# Binder variants against a (2Fe-2S) ferredoxin domain

The target was a (2Fe-2S) ferredoxin domain-containing protein from Campylobacterota.

Target sequence: MASSLTNSHASSTYGSNPVKKGEVRFNEMGSEVVEGYTCKPKDYDPNRPIMHYKTLLLLCDDERCGKAGKDDRASHLREILKEMGLNKGQNRIKISRTGCYGACRFRQVCQVTENTQANGNPKNNALWLRHTHNFSDEQWRELFRLLSEDKPLLEALDAEYFIPMKVYN

Starting minibinder sequence: GYIISFGYDFDPDDDAVEYYFSVMDEKIEQLVAIIIPIGDELIAQIPFFDEDGNTTTKFLRLKKKPEKETTKELIEIFEEYFQ

The predicted pose of the binder on its target:
């Protein structure tokens, strides 16, 4: 039986039927799908229990960060990502708005999370960017390019891009 | 302590409203979980550090359902599985 090779494509762990009790199934982004939900390549579950991305940028949009930023920063960045072809697919960079993390002196704060169970680069996981309201569109495009090409940001960007995180405070 | 930040957003690329909590450990100033309520369950996306100091992200099913999804209840459930 030689037909198994065609079934090993990205959809082999992916299907339209709801995940059964005790079954472990992953969507095409490598994220586990919860019991009772389906993996649909074209249709996201509106309760989307698992965020579908290679890279997630958590952009603080609360209080001081929101006041520092330009009008609707997240939507603007999503348009740039769409122009670059990075708003969907296996190299998707996703923007999500979030509340305050208490680091407002570094506003506008943006946290970089890589989905290492998908195409994410672990060297860029858990990085914190600062003063992002001052980033030009060109700086954002360069950041997105570096992320999409799996370039370690700490090596490619000046240290002033990053919040100097403390281990103990 | 922990800071829980509420995430509520509409992402047009998903054509869906997103609802989640992100958890920051104040002492290490690091995001330690993103918690996504799904029906009667919570799914946590938890970064882990490997032996080389690289971070990874894993998704865990938290077995207990919070009654009210309060900050305290979420932290208690998270701590049961994360530490």
């Amino acid at each position: 039986m030689a037909s198994s090779l065609t079934n090993s494509h990205a959809s082999s762990t992916y299907g339209s039927n709801p995940v059964k009790k005790g079954e472990v199934r992953f969507n095409e982004m490598g994220s586990e799908v919860v019991e009772g939900y389906t993996c649909k390549p074209k249709d996201y579950d509106p309760n989307r229990p698992i965020m579908h991305y290679k890279t997630l940028l958590l952009l603080c949009d609360d209080e001081r960060c929101g006041k520092a930023g330009k009008d609707d920063r997240a939507s603007h960045l999503r348009e740039i990502l769409k122009e670059m072809g990075l708003n969907k697919g296996q190299n998707r960079i996703k923007i999500s708005r979030t509340g305050c993390y208490g680091a407002c002196r570094f506003r506008q704060v943006c946290q970089v999370t890589e989905n290492t169970q998908a195409n994410g680069n672990p060297k860029n996981n858990a990085l914190w960017l600062r003063h992002t309201h001052n980033f030009s569109d060109e700086q954002w495009r360069e950041l997105f390019r570096l992320l999409s090409e799996d370039k370690p940001l700490l090596e490619a960007l000046d240290a002033e891009y990053f919040i100097p995180m403390k281990v103990y405070n | 302590g922990y800071i829980i930040s509420f995430g509520y957003d509409f992402d047009p690329d998903d054509d869906a409203v997103e609802y989640y909590f992100s958890v920051m450990d104040e002492k290490i100033e690091q995001l330690v979980a993103i918690i996504i309520p799904i029906g009667d369950e919570l799914i946590a996306q938890i970064p882990f550090f490997d032996e080389d100091g690289n971070t990874t992200t894993k998704f865990l099913r938290l077995k207990k359902k919070p009654e009210k999804e309060t900050t305290k209840e979420l932290i208690e459930i998270f701590e049961e599985y994360f530490q």

All the complexes described here were computer models, and the binding outcomes drawn from them were predictions, not measurements.

## The fifth strand and the acidic loop

In the predictions, F59T appeared to compromise binding relative to the starting design, which remained the reference, meaning the best design so far. Binder Phe59, on the fifth strand, had only grazed target Met51, Asn115 and Gln117. With the smaller, more polar threonine, the binder could not be placed reliably on the target. The ring may have provided nonpolar cover or supported the binder's fold, since its light contacts alone hardly explained the loss.

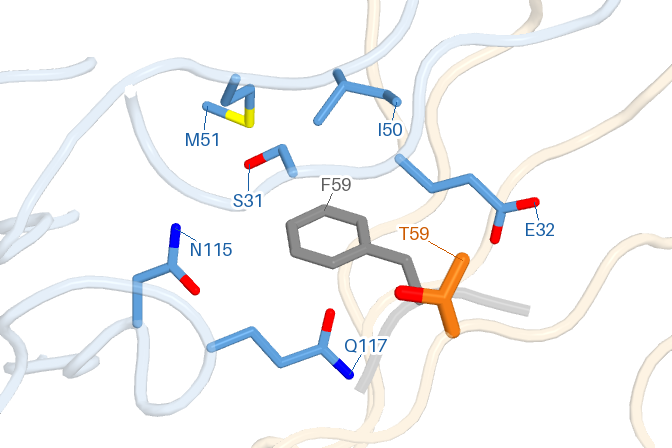
F59T laid onto the reference pose, with the old side chain gray, the new one orange, and target residues including Met51, Asn115 and Gln117 blue. Only one of the repeated predictions is pictured each time, with dashes for its possible hydrogen bonds; the text follows the consensus of the predictions, so the two can differ.

The D14E candidate was predicted to be a worse binder than the reference. In the loop after the first strand, binder Asp14 had rested against target Arg48 and formed salt bridges with it, Arg92 and Lys94. Glutamate kept the charge but added a methylene group, and no dependable complex emerged. The position of the carboxylate therefore probably mattered, beyond its charge.

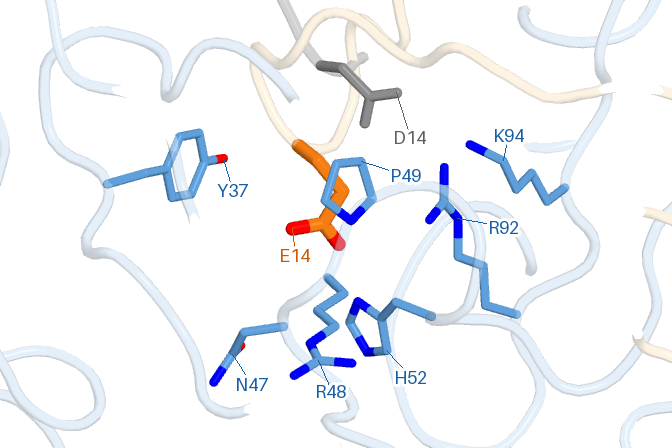
D14E beside target residues including Arg48, Arg92 and Lys94.

For K58A, computed binding was essentially unchanged, and the reference was retained. Binder Lys58, on the fifth strand, had merely brushed target Gln117, and alanine made no lasting contact. Elsewhere, binder Phe48 gained packing against target Asn7, while binder Ile28 lost its contact with target Val167. The lysine seemed to contribute little to the interface.

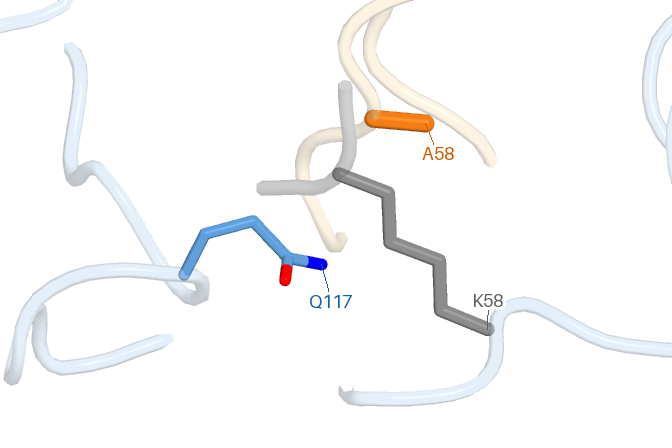
K58A beside target Gln117.

## The third and first strands

According to the models, Q30S appeared to weaken binding. Binder Gln30, on the third strand, had formed a hydrogen bond with target Trp128. Serine can also form hydrogen bonds, but it may have been too short to span the gap. The candidate's placement was uncertain, so its own contacts could not be read.

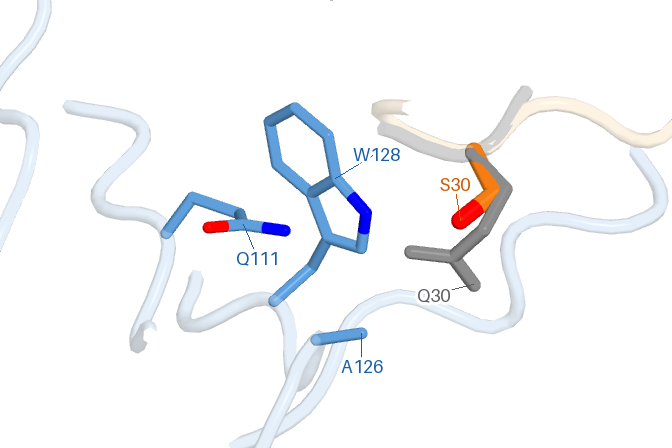
Q30S with target Gln111, Ala126 and Trp128.

The D9M candidate was predicted to bind far worse than the reference. On the first strand, binder Asp9 had made salt bridges with target Arg78 and Arg97, also lying against Arg97 and hydrogen bonding to its backbone. Methionine offered no charge to pair with these arginines and little capacity for hydrogen bonding. The models settled on no trustworthy arrangement for it.

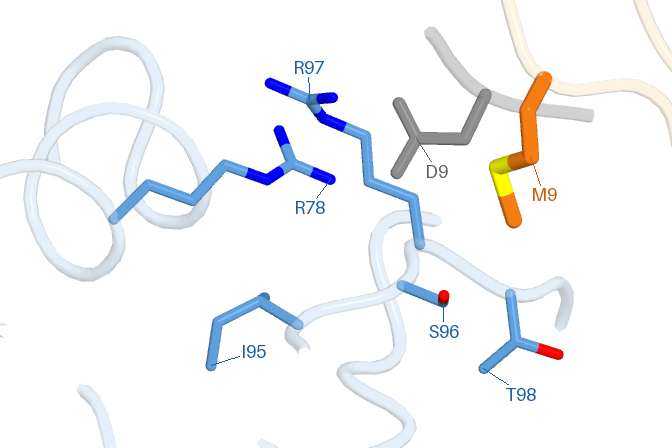
D9M laid onto the reference pose, near target residues including Arg78 and Arg97.

With F10Q, modelled binding was severely impaired. Binder Phe10, also on the first strand, had made only glancing contact with target Arg78 and Arg97, yet the glutamine candidate lacked a reliable pose. Those contacts did not explain so large an effect. One possibility was that the ring stabilized the binder itself, keeping the neighbouring acidic residues in position.

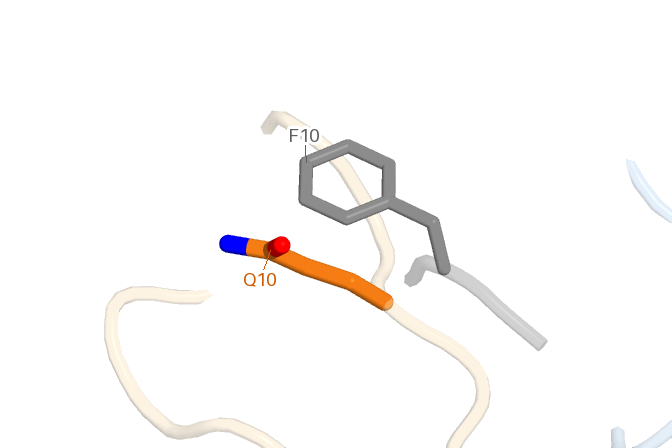
F10Q, with no target residue near enough to be drawn.

In the calculations, I38R appeared to compromise binding. Binder Ile38, on the third strand, had nestled against target Tyr37 and Pro49, whose rings suit a hydrophobic partner. Arginine brought a long, charged side chain that was probably a poor match for this patch, although the resulting complex was too uncertain to show how.

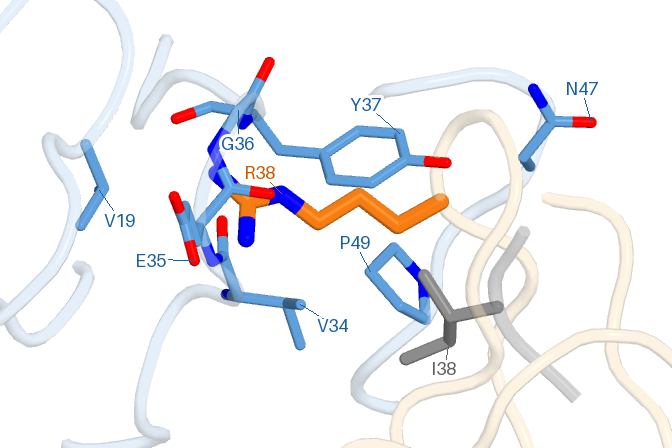
I38R laid onto the reference pose, among target residues including Tyr37 and Pro49.

## Around target Arg78

The P12E candidate was expected to be a much poorer binder than the reference. Binder Pro12, in the acidic loop, had leaned against target Arg78. A glutamate near an arginine might look attractive, but this candidate could not be positioned with confidence. Proline restricts the backbone, so replacing it may have loosened the loop as well as removing a packing surface.

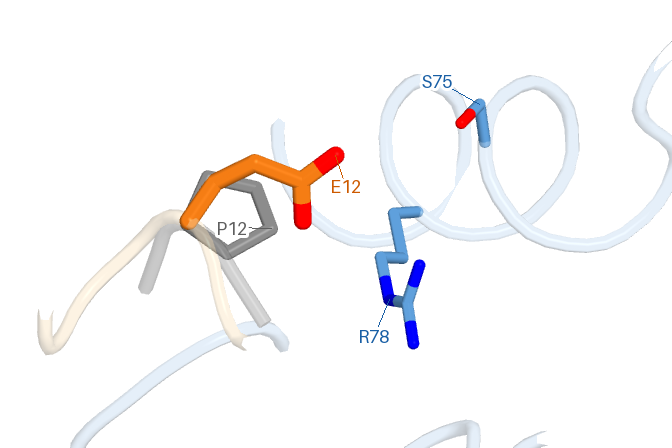
P12E laid onto the reference pose, near target Ser75 and Arg78.

Predicted binding was also greatly impaired by D9E. Glutamate preserved the charge with which binder Asp9 had engaged target Arg78 and Arg97, yet it gave no credible pose. Taken together with the methionine result, this suggested that the site needed a carboxylate at aspartate's shorter reach, where it could meet the arginine side chains and the target backbone at once.

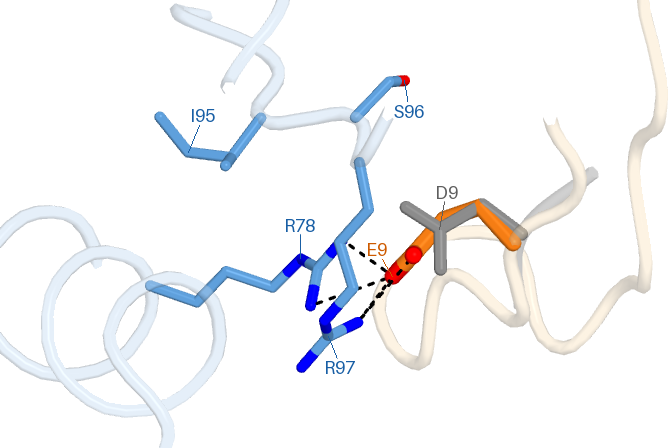
D9E with target Arg78, Ile95, Ser96 and Arg97.

## The fourth strand

By the models' account, Q45K appeared to weaken binding sharply, leaving the starting design as the reference. Binder Gln45 had made a hydrogen bond with target Tyr53, whereas the lysine candidate had no well-defined placement. An amide can both donate and accept hydrogen bonds, while lysine only donates and carries a charge that is costly to bury. Either difference could have been responsible.

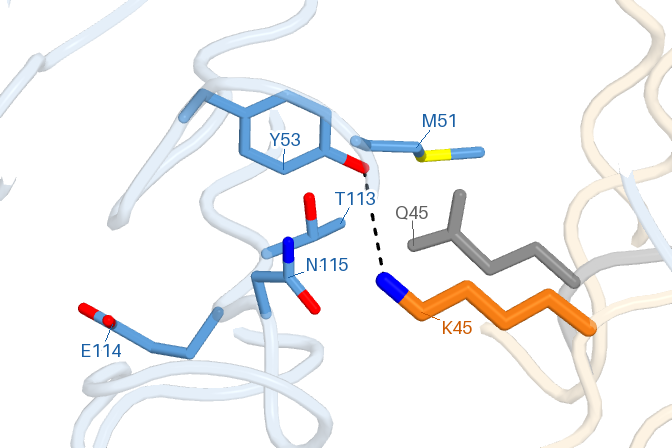
Q45K among target residues including Met51, Tyr53 and Asn115.

The P47L candidate was predicted to be a far better binder and became the reference. Binder Pro47 had only skimmed target Asn125, while leucine lay lightly against target Tyr53, Leu56 and Thr113 in a shifted pose. Binder Gln30 gained a hydrogen bond to target Gln111, and binder Gln45 and Phe49 gained packing against target Tyr53 and Thr113, respectively. Hydrogen bonds from binder Ser5 to the target Cys100 backbone and from binder Glu18 to target Ser96 disappeared, as did packing between binder Asp14 and target Arg48.

Leucine's own contacts seemed too faint to explain the gain. Proline lacks the backbone NH used in strand pairing, so its removal may have let the sheet adopt a more suitable shape.

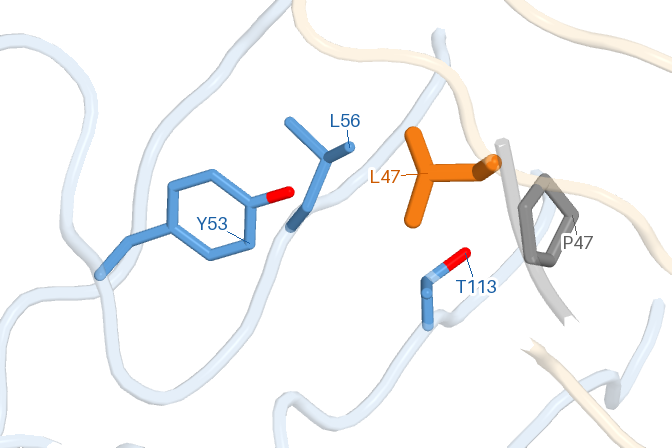
P47L with target Tyr53, Leu56 and Thr113, the old binder laid onto the new pose.

## Facing the target's strands and basic patch

With Q30R added to the new reference, computed binding was about the same, and the mutation was not kept. Binder Gln30 had hydrogen bonded to target Gln111, but arginine found no steady partner. As the pose shifted, binder Tyr20 exchanged contact with target Thr98 for packing and a hydrogen bond at Ser96, and binder Ile34 met target Lys94. These gains may have offset the losses, which included binder Ile3 against target Tyr101 and a hydrogen bond from binder Thr55 to target Asn125.

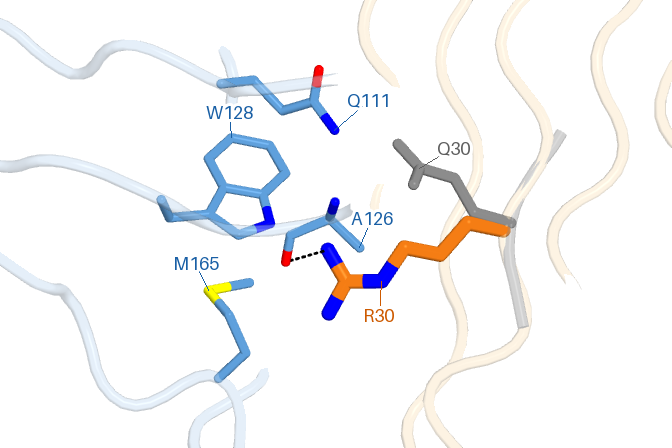
Q30R near target Gln111, Ala126, Trp128 and Met165, the old binder laid onto the new pose.

In the predictions, Y20Q appeared to be neutral, so the reference stood. Binder Tyr20, on the second strand, had rested against target Thr98, and glutamine did likewise, while binder Glu18 regained its hydrogen bond to target Ser96. The aromatic ring thus seemed dispensable at this position.

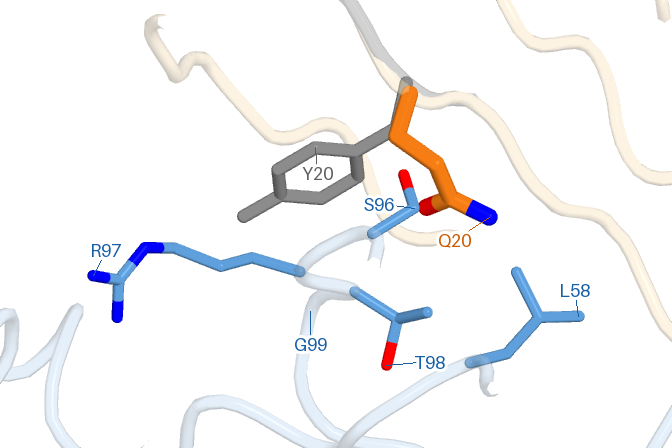
Y20Q near target residues including Ser96 and Thr98, the old binder laid onto the new pose.

The D11W candidate was modelled as a far worse binder than the reference. Binder Asp11, on the first strand, had formed salt bridges with target Arg78, Arg92 and Lys94, whereas tryptophan only grazed Lys94. The pose shifted, and binder Pro12, Asp13 and Asp14 lost interactions with target Arg78, Asn87 and Arg92, respectively. A bulky, uncharged ring apparently disrupted both the local charge pairing and the adjoining loop's fit.

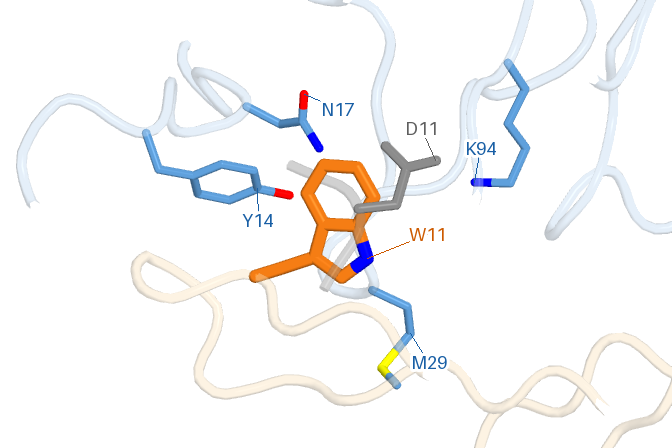
D11W near target Tyr14, Asn17, Met29 and Lys94, the old binder laid onto the new pose.

Predicted binding was impaired by Q30N, which was set aside. Asparagine retained the amide of binder Gln30, but in a shifted pose the hydrogen bond to target Gln111 gave way to faint contact with Gln111 and Ala126. Serine had also fared worse, on the starting design, while the longer arginine had been tolerated. Reach therefore seemed more important here than the amide itself.

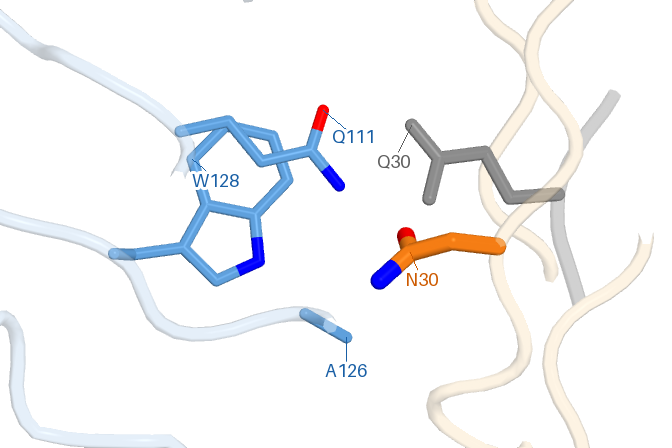
Q30N with target Gln111, Ala126 and Trp128, the old binder laid onto the new pose.

According to the calculations, Y20N appeared to boost binding, and it joined P47L in the reference. Where binder Tyr20 had simply lain against target Thr98, asparagine packed against target Leu58 and Thr98 and hydrogen bonded to Ser96, Thr98 and the Arg97 backbone. The pose shifted, adding hydrogen bonds from binder Ser5, Glu18 and the Asp13 backbone to target Thr98, Ser96 and Lys40, respectively. Since glutamine had been neutral, the shorter amide probably fitted this polar stretch of target strand more closely.

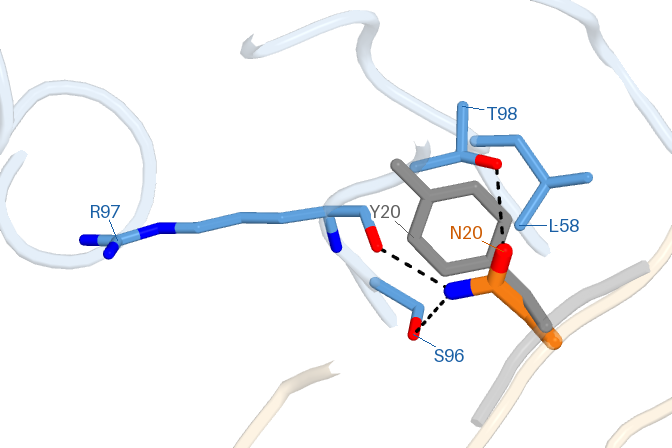
Y20N with target Leu58, Ser96, Arg97 and Thr98, the old binder laid onto the new pose.

The F49I candidate was predicted to bind better than the reference and replaced it. On the fourth strand, binder Phe49 had contacted target Thr113 and Asn125, and isoleucine kept only the latter. However, binder Asp13, Val32 and Ile43 gained packing against target Asn87, Thr113 and Ile50, respectively. Binder Ile3 lost contact with target Tyr101, and hydrogen bonds from binder Gln45 and the Asp13 backbone to target Tyr53 and Lys40 disappeared. The smaller, strand-favouring side chain may have let other parts of the sheet settle closer.

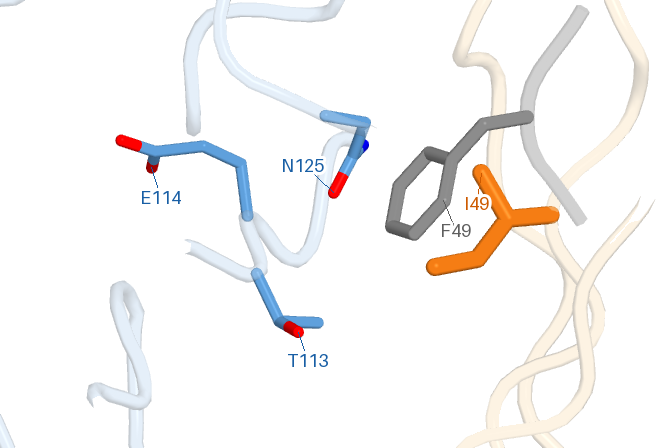
F49I with target Thr113, Glu114 and Asn125.

## The interface as a whole

The best design overall carried Y20N/P47L/F49I. It was predicted to bind far better than the starting design, and its interface was modelled with confidence.

Final sequence: GYIISFGYDFDPDDDAVEYNFSVMDEKIEQLVAIIIPIGDELIAQILFIDEDGNTTTKFLRLKKKPEKETTKELIEIFEEYFQ

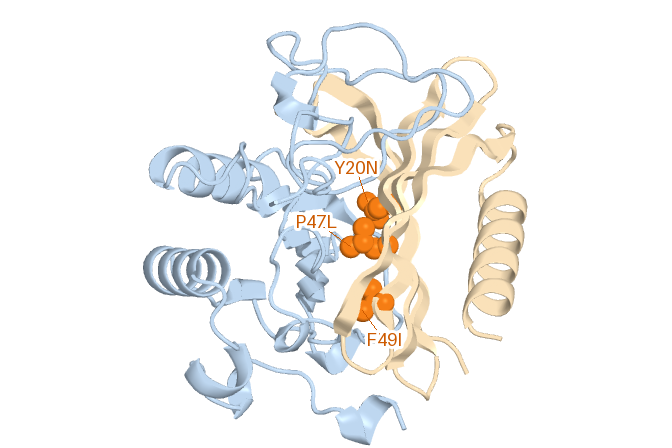
The whole final complex, with the target pale blue, the binder pale orange and the Y20N/P47L/F49I side chains as orange spheres.

The predictions favoured an acidic binder segment facing target Arg78, Arg92, Lys94 and Arg97. Binder Asp9, Asp11 and Asp14 carried this pairing, supported by Glu18, with Phe10 and Pro12 possibly maintaining its shape. Even glutamate was a poor substitute at binder positions 9 and 14, and the large uncharged residues tried at 9 and 11 were strongly disfavoured.

Across the binder's sheet, the models preferred a short amide at position 20 beside target Thr98, a long polar side chain at 30, and glutamine over lysine at 45. They also favoured hydrophobic binder residues: Leu47 against target Tyr53 and Asn115, Ile49 against target Asn125, and the retained Ile38 and Phe59. Binder position 58 tolerated alanine. The predictions argued against proline at 47, short side chains at 30, arginine at 38 and threonine at 59.